# Substitutions in a minibinder against corrinoid adenosyltransferase

The target is a corrinoid adenosyltransferase from unclassified Elusimicrobiota.

Target sequence: MPNNFKPRLGAGDDGRTDLLGGRRVPKTHARIKLNALLDELSALLGLLKTGLRDRALRTELTATQAALVKASGLIAGLKGDLKPETASLEALIAARSAALKPPKRFVLPGAGEIEALAHLARARTRICEILAWELKAKEPAVYLNRLSDHLFLAALKAAKK

Starting binder sequence: SEEIMKEIEELLKKLPPEARHAAQKLVDSIDKDDERLLDIALRAIKVLGKTGNLKGFAAVHINVNDDPDEAEKIVEKLAQ

All structures and binding effects described here are computed predictions, and none has been checked by experiment.

## Candidate 1: E18A/A58L/H61Q

Together, E18A/A58L/H61Q are expected to hurt binding badly. In the starting design, our first template, binder E18 lies against target P84 and A87, binder A58 against target A91 and L92, and binder H61 against that same L92. The candidate cannot be placed reliably on the target. Leucine may be too bulky where alanine fits closely, but any of the three substitutions could be responsible, and none is kept.

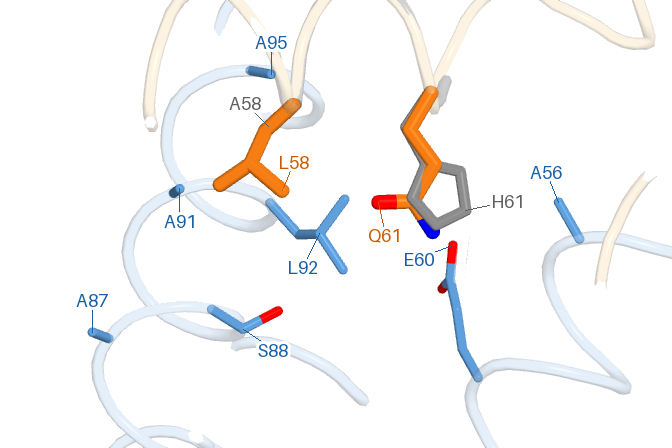
A58L and H61Q overlaid on the template's pose near target E60, A91 and L92, with old side chains gray, new ones orange and target residues blue. Throughout, dashed lines are the polar contacts of just the one model drawn; a bond that most other predictions lack is treated as absent in the text.

## Candidate 2: P17I/A22L/D31P

With P17I/A22L/D31P, the modelled interface deteriorates sharply. In the template's helix 2, P17 rests on target P84 and A22 only grazes target S88, while binder D31, in a loop, just reaches target R55. No dependable binding mode remains afterward. Removing one proline and adding another could disturb the backbone, and leucine needs extra room, but these effects cannot be separated here.

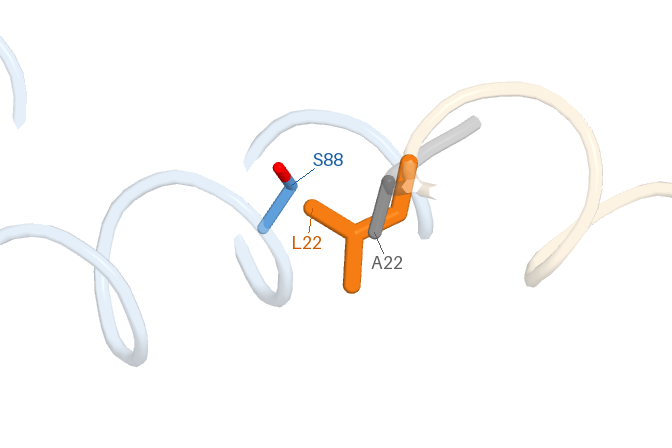
A22L overlaid on the template's pose beside target S88.

## Candidate 3: D66E

D66E is predicted to be helpful. Both acids, on binder helix 4, form a salt bridge with target K157 while sitting near the negative charge of target D54. Elsewhere, binder N65 gains contact with target R55, and binder S29 loses contact with target A56. Glutamate's extra methylene may let it reach the lysine with better geometry. This candidate becomes the template.

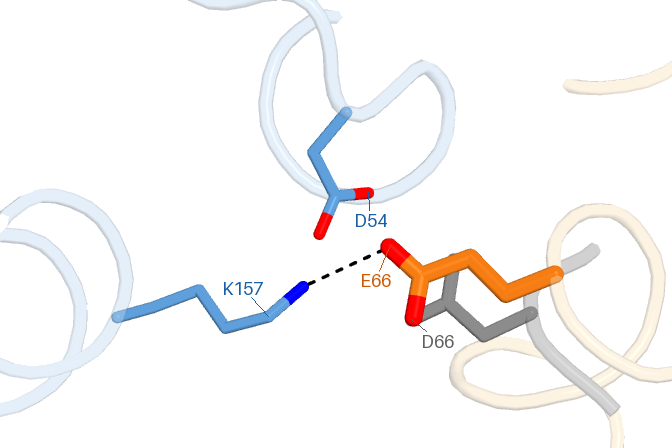
D66E with target D54 and K157.

## Candidate 4: A22L

On its own, A22L is predicted to be very harmful. The binder's alanine only brushes target S88, and with leucine there the complex has no trustworthy arrangement. A plausible reading is that the larger side chain does not fit among its present neighbors. A light contact does not necessarily mean there is space to fill, and the template keeps A22.

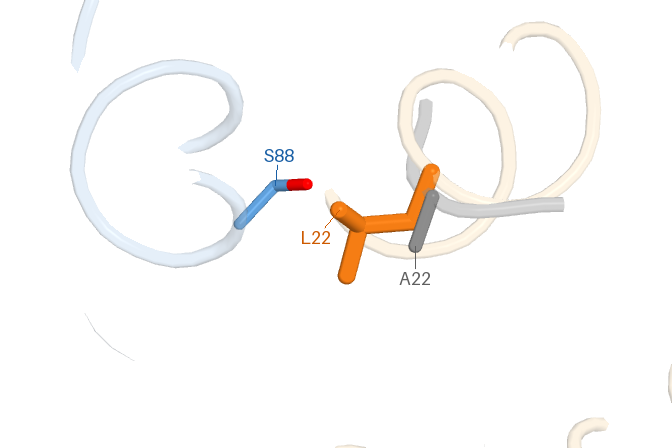
A22L superimposed on the template's pose, with target S88.

## Candidate 5: S29Q

The modelled interface improves with S29Q. Serine, on binder helix 2, makes a backbone hydrogen bond to target R55 and rests against target T59. Glutamine keeps both interactions and also lies against target R55 and A56, so its longer side chain probably helps by covering more of this helix. The template now carries S29Q/D66E.

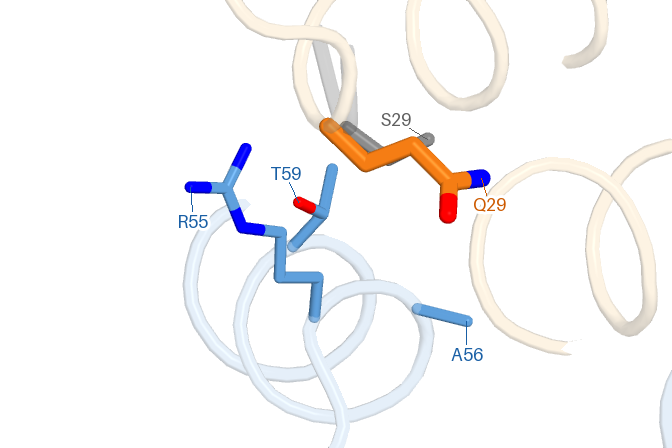
S29Q with target R55, A56 and T59.

## Candidate 6: A22L

In the updated template, A22L is again expected to hurt severely. Alanine's faint contact with target S88 gives way to a binder with no well-defined position on the target. Having glutamine at binder position 29 evidently does not relieve whatever disfavors the leucine, so the template stays as it is.

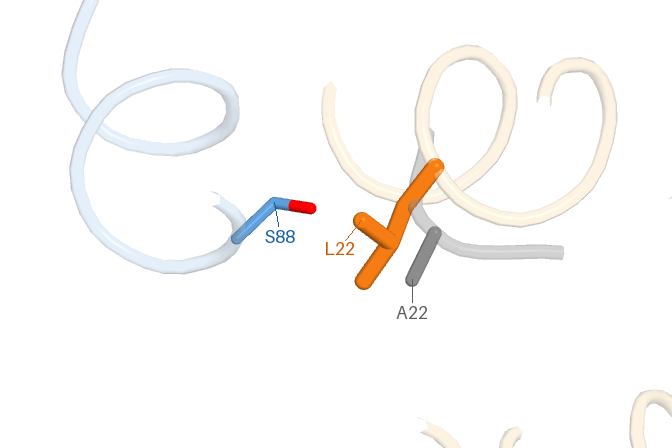
A22L placed on the template's pose next to target S88.

## Candidate 7: H21E/H61Y/E66D

The combination H21E/H61Y/E66D is predicted to be harmful. Binder H21 sits against target P84 and E85, whereas glutamate contacts E85 and S88 and brings two negative charges together. At binder position 61, tyrosine preserves what histidine does in this template, contacting target A56, E60 and L92 and hydrogen bonding to E60 and the A56 backbone.

Binder D66 keeps the salt bridge to target K157. Meanwhile, binder N65 loses target R55, and binder Q29 gains a hydrogen bond to the target A56 backbone. Undoing the helpful D66E is a likely contributor, although the other substitutions may share the cost. None is carried forward.

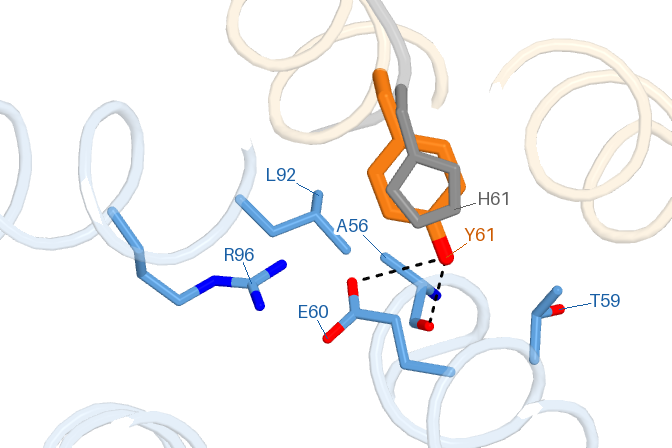
H61Y with target A56, T59, E60, L92 and R96.

## Candidate 8: H21Y/A59F/H61F

H21Y/A59F/H61F makes the modelled interface deteriorate drastically, leaving no credible placement. In the template, binder H21 contacts target P84 and E85, and binder A59 skims target A95. Phenylalanine at binder position 61 cannot reproduce histidine's side-chain hydrogen bonding around target E60, and three larger aromatic side chains may also crowd the site. Both explanations are tentative, and the template is unchanged.

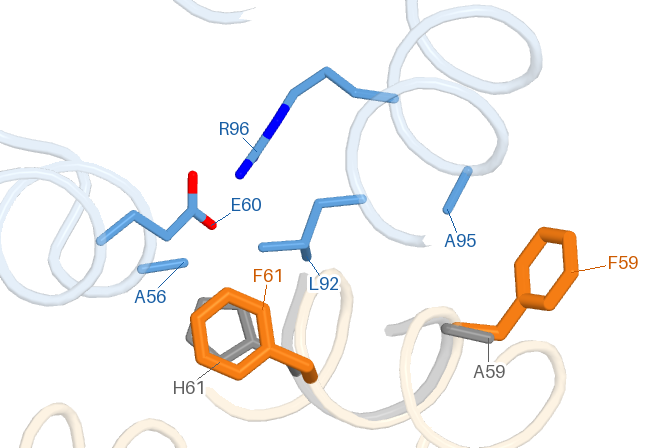
H61F and A59F overlaid on the template's pose near target A56, E60, L92 and A95.

## Candidate 9: E18R/D28E/Q29S

E18R/D28E/Q29S is expected to hurt a great deal. Beforehand, binder E18 contacts target P84, binder D28 hardly reaches target T59, and binder Q29 covers target R55, A56 and T59. The candidate's position is too uncertain to assign new contacts. Q29S gives up an earlier gain, but the template's contacts do not explain a loss this large. The set is dropped.

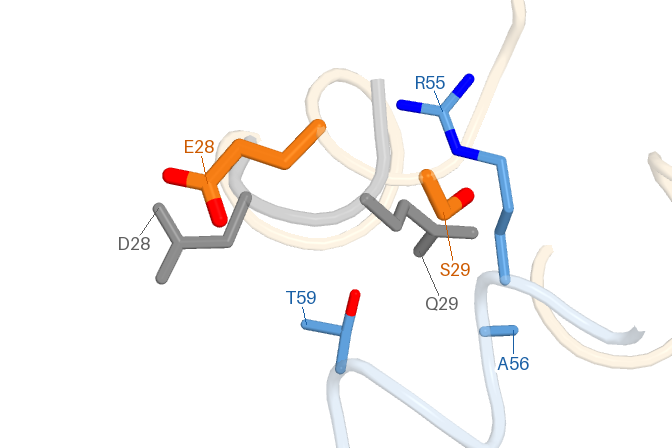
Q29S and D28E with target R55, A56 and T59.

## Candidate 10: H21E/D39K/H61R

The prediction for H21E/D39K/H61R is that it is strongly harmful, and no convincing complex emerges. Binder D39, on helix 3, has no consistent target contact, while both histidines sit in the interface. Arginine might seem a natural partner for target E60, yet it may fit poorly where binder H61 nestles among target A56, E60 and L92. Its share of the loss is unknown, and the template stands.

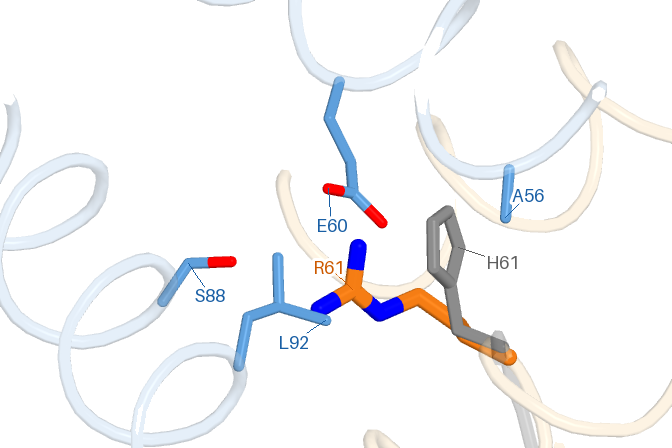
H61R superimposed on the template's pose among target A56, E60, S88 and L92.

## Candidate 11: A22L/K25I/Q29S

A22L/K25I/Q29S is expected to help. Binder L22 now rests on target S88 and L92 and makes a backbone hydrogen bond to S88. Binder K25 contacts target A63 and hydrogen bonds to S88, whereas its replacement, I25, lies across target T59, E60 and A63. Binder H21 picks up a hydrogen bond to target S88. In exchange, binder S29 gives up glutamine's extra packing, and binder H61 loses contact with target L92.

The instructive comparison is candidate 4, which differs from this one only in having K25. K25I therefore turns a very unfavorable L22 design into a favorable one. Perhaps lysine reaching toward target S88 competes with leucine for space, while the shorter isoleucine packs elsewhere. This becomes the template, carrying A22L/K25I/D66E relative to the start.

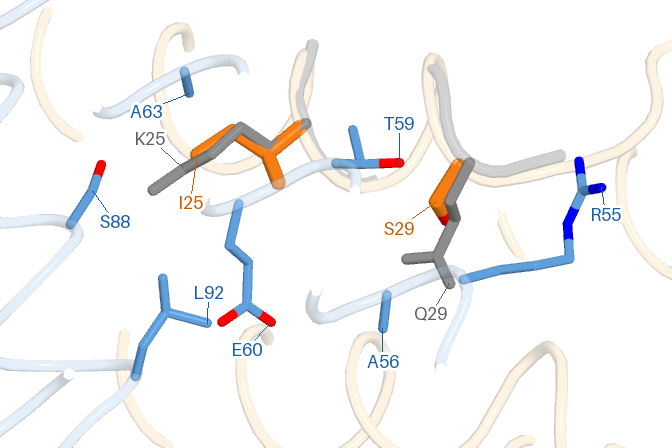
K25I and Q29S with target R55, A56, T59, E60, A63, S88 and L92.

## Candidate 12: S29E

S29E is predicted to be harmless, with no clear benefit. Glutamate retains serine's backbone hydrogen bond to target R55 and its contact with target T59. It also leans on target A56 and hydrogen bonds to that residue's backbone. Why these additions bring no gain is unclear from the contacts, and the template keeps S29.

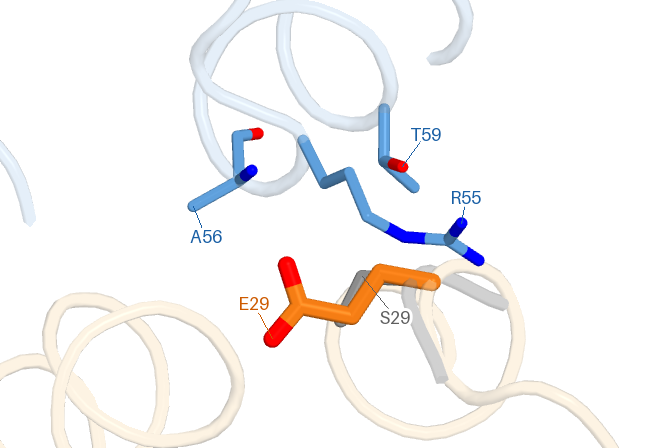
S29E with target R55, A56 and T59.

## Candidate 13: E18R

The modelled interface holds about steady with E18R. Either side chain lies against target A87, suggesting that this contact cares little about charge. It also makes E18R a less likely sole cause of the loss in candidate 9, although that template is different. Binder E18 stays.

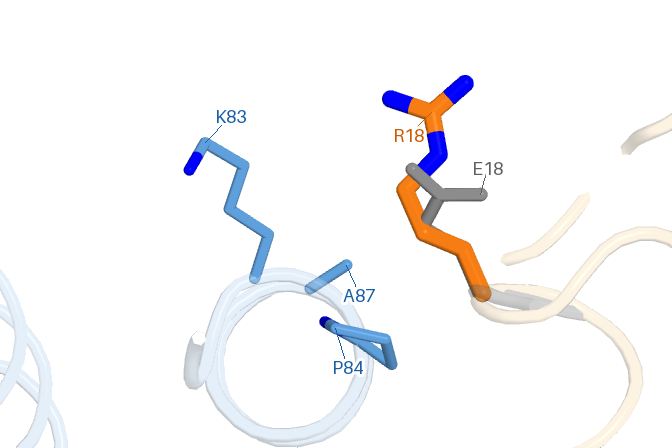
E18R with target K83, P84 and A87.

## Candidate 14: L22A/N65G/E66D

With L22A/N65G/E66D, the modelled interface deteriorates. Alanine at binder position 22 loses target L92 and only grazes S88, and the hydrogen bond from binder H21 to S88 disappears. Binder G65 loses asparagine's contact with target R55, and glycine may also loosen helix 4. Binder D66 still pairs with target K157, but it is the less favored acid in candidate 3. Each substitution could contribute, and none is kept.

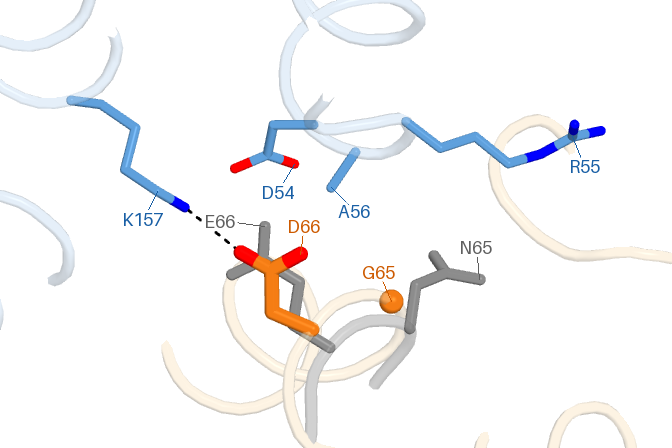
E66D and N65G with target D54, R55, A56 and K157.

## Candidate 15: H21E

Taken alone, H21E is expected to make little difference. Binder H21 contacts target P84 and E85 and hydrogen bonds to target S88. Glutamate keeps only the E85 contact, with like charges close together, so the contacts look worse than the outcome. This hints that the accompanying substitutions matter more in candidates 7 and 10, though those use an earlier template. H21 is retained.

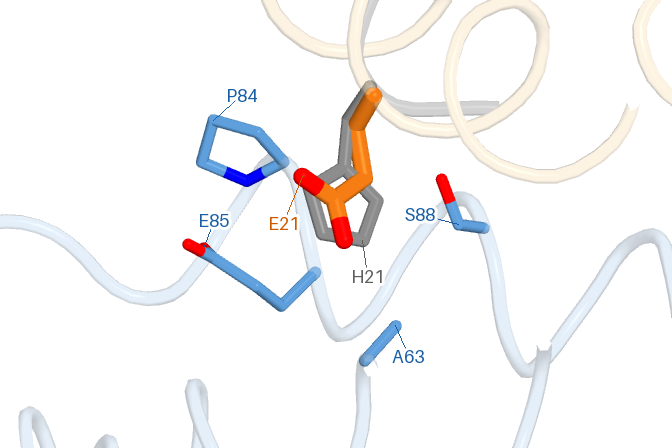
H21E with target A63, P84, E85 and S88.

## Candidate 16: L54I

L54I is predicted to be essentially neutral. Leucine, on binder helix 4, just brushes target A87 and A91, and isoleucine brushes only A91. Exchanging similar hydrophobic side chains at such a marginal contact probably changes little, and the template keeps L54.

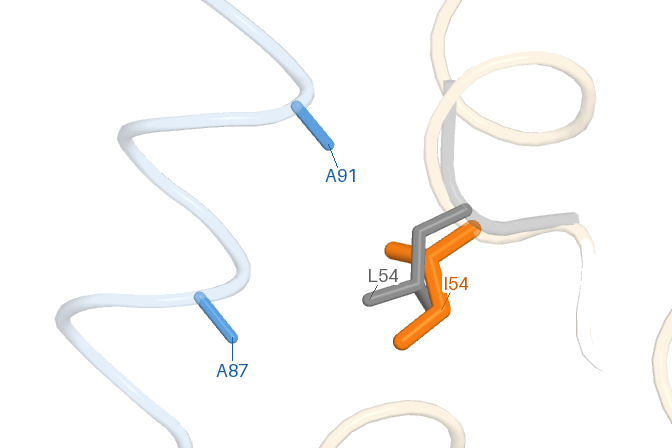
L54I with target A87 and A91.

## The final design and what the predictions favor

The best design overall is candidate 11, which differs from the start by A22L/K25I/D66E. It is predicted to be far better than the starting binder, and its interface is modelled with confidence.

Final binder sequence: SEEIMKEIEELLKKLPPEARHLAQILVDSIDKDDERLLDIALRAIKVLGKTGNLKGFAAVHINVNEDPDEAEKIVEKLAQ

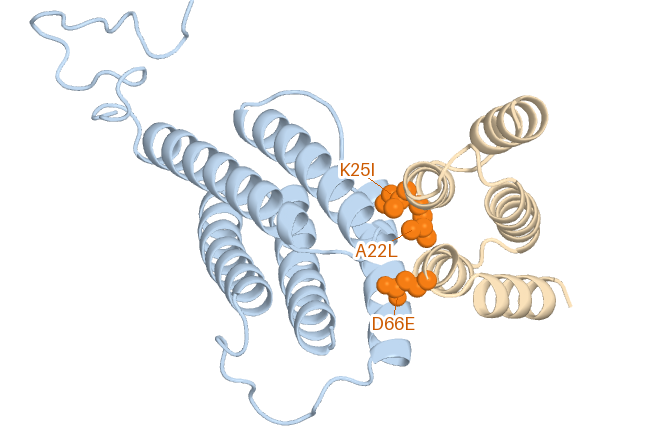
The whole final complex, with the target pale blue, the binder pale orange and the substituted side chains L22, I25 and E66 as orange spheres.

The predictions favor a binder that meets this target with helices 2 and 4. On helix 2, they favor the hydrophobic pair L22 and I25, with leucine against target S88 and L92 and isoleucine across target T59, E60 and A63. Binder position 29 makes a backbone hydrogen bond to target R55 and accepts serine or glutamate, with glutamine helpful in the earlier A22/K25 setting. Binder positions 18 and 21 each tolerate the charge change tried alone there.

On helix 4, the favored design sets a small A58 against target A91 and L92, a hydrophobic I62 against target A95 and R96, a hydrogen-bonding H61 beside target E60, and N65 against target R55. None of these is varied alone, so their exact requirements are less certain. The clearest preference is for glutamate over aspartate at binder position 66, opposite target K157.

The main thing the predictions argue against is L22 alongside K25 in the binder. More tentatively, they discourage added bulk at binder positions 58 and 59, replacement of H61, and glycine at position 65, all of which appear only in unfavorable combinations.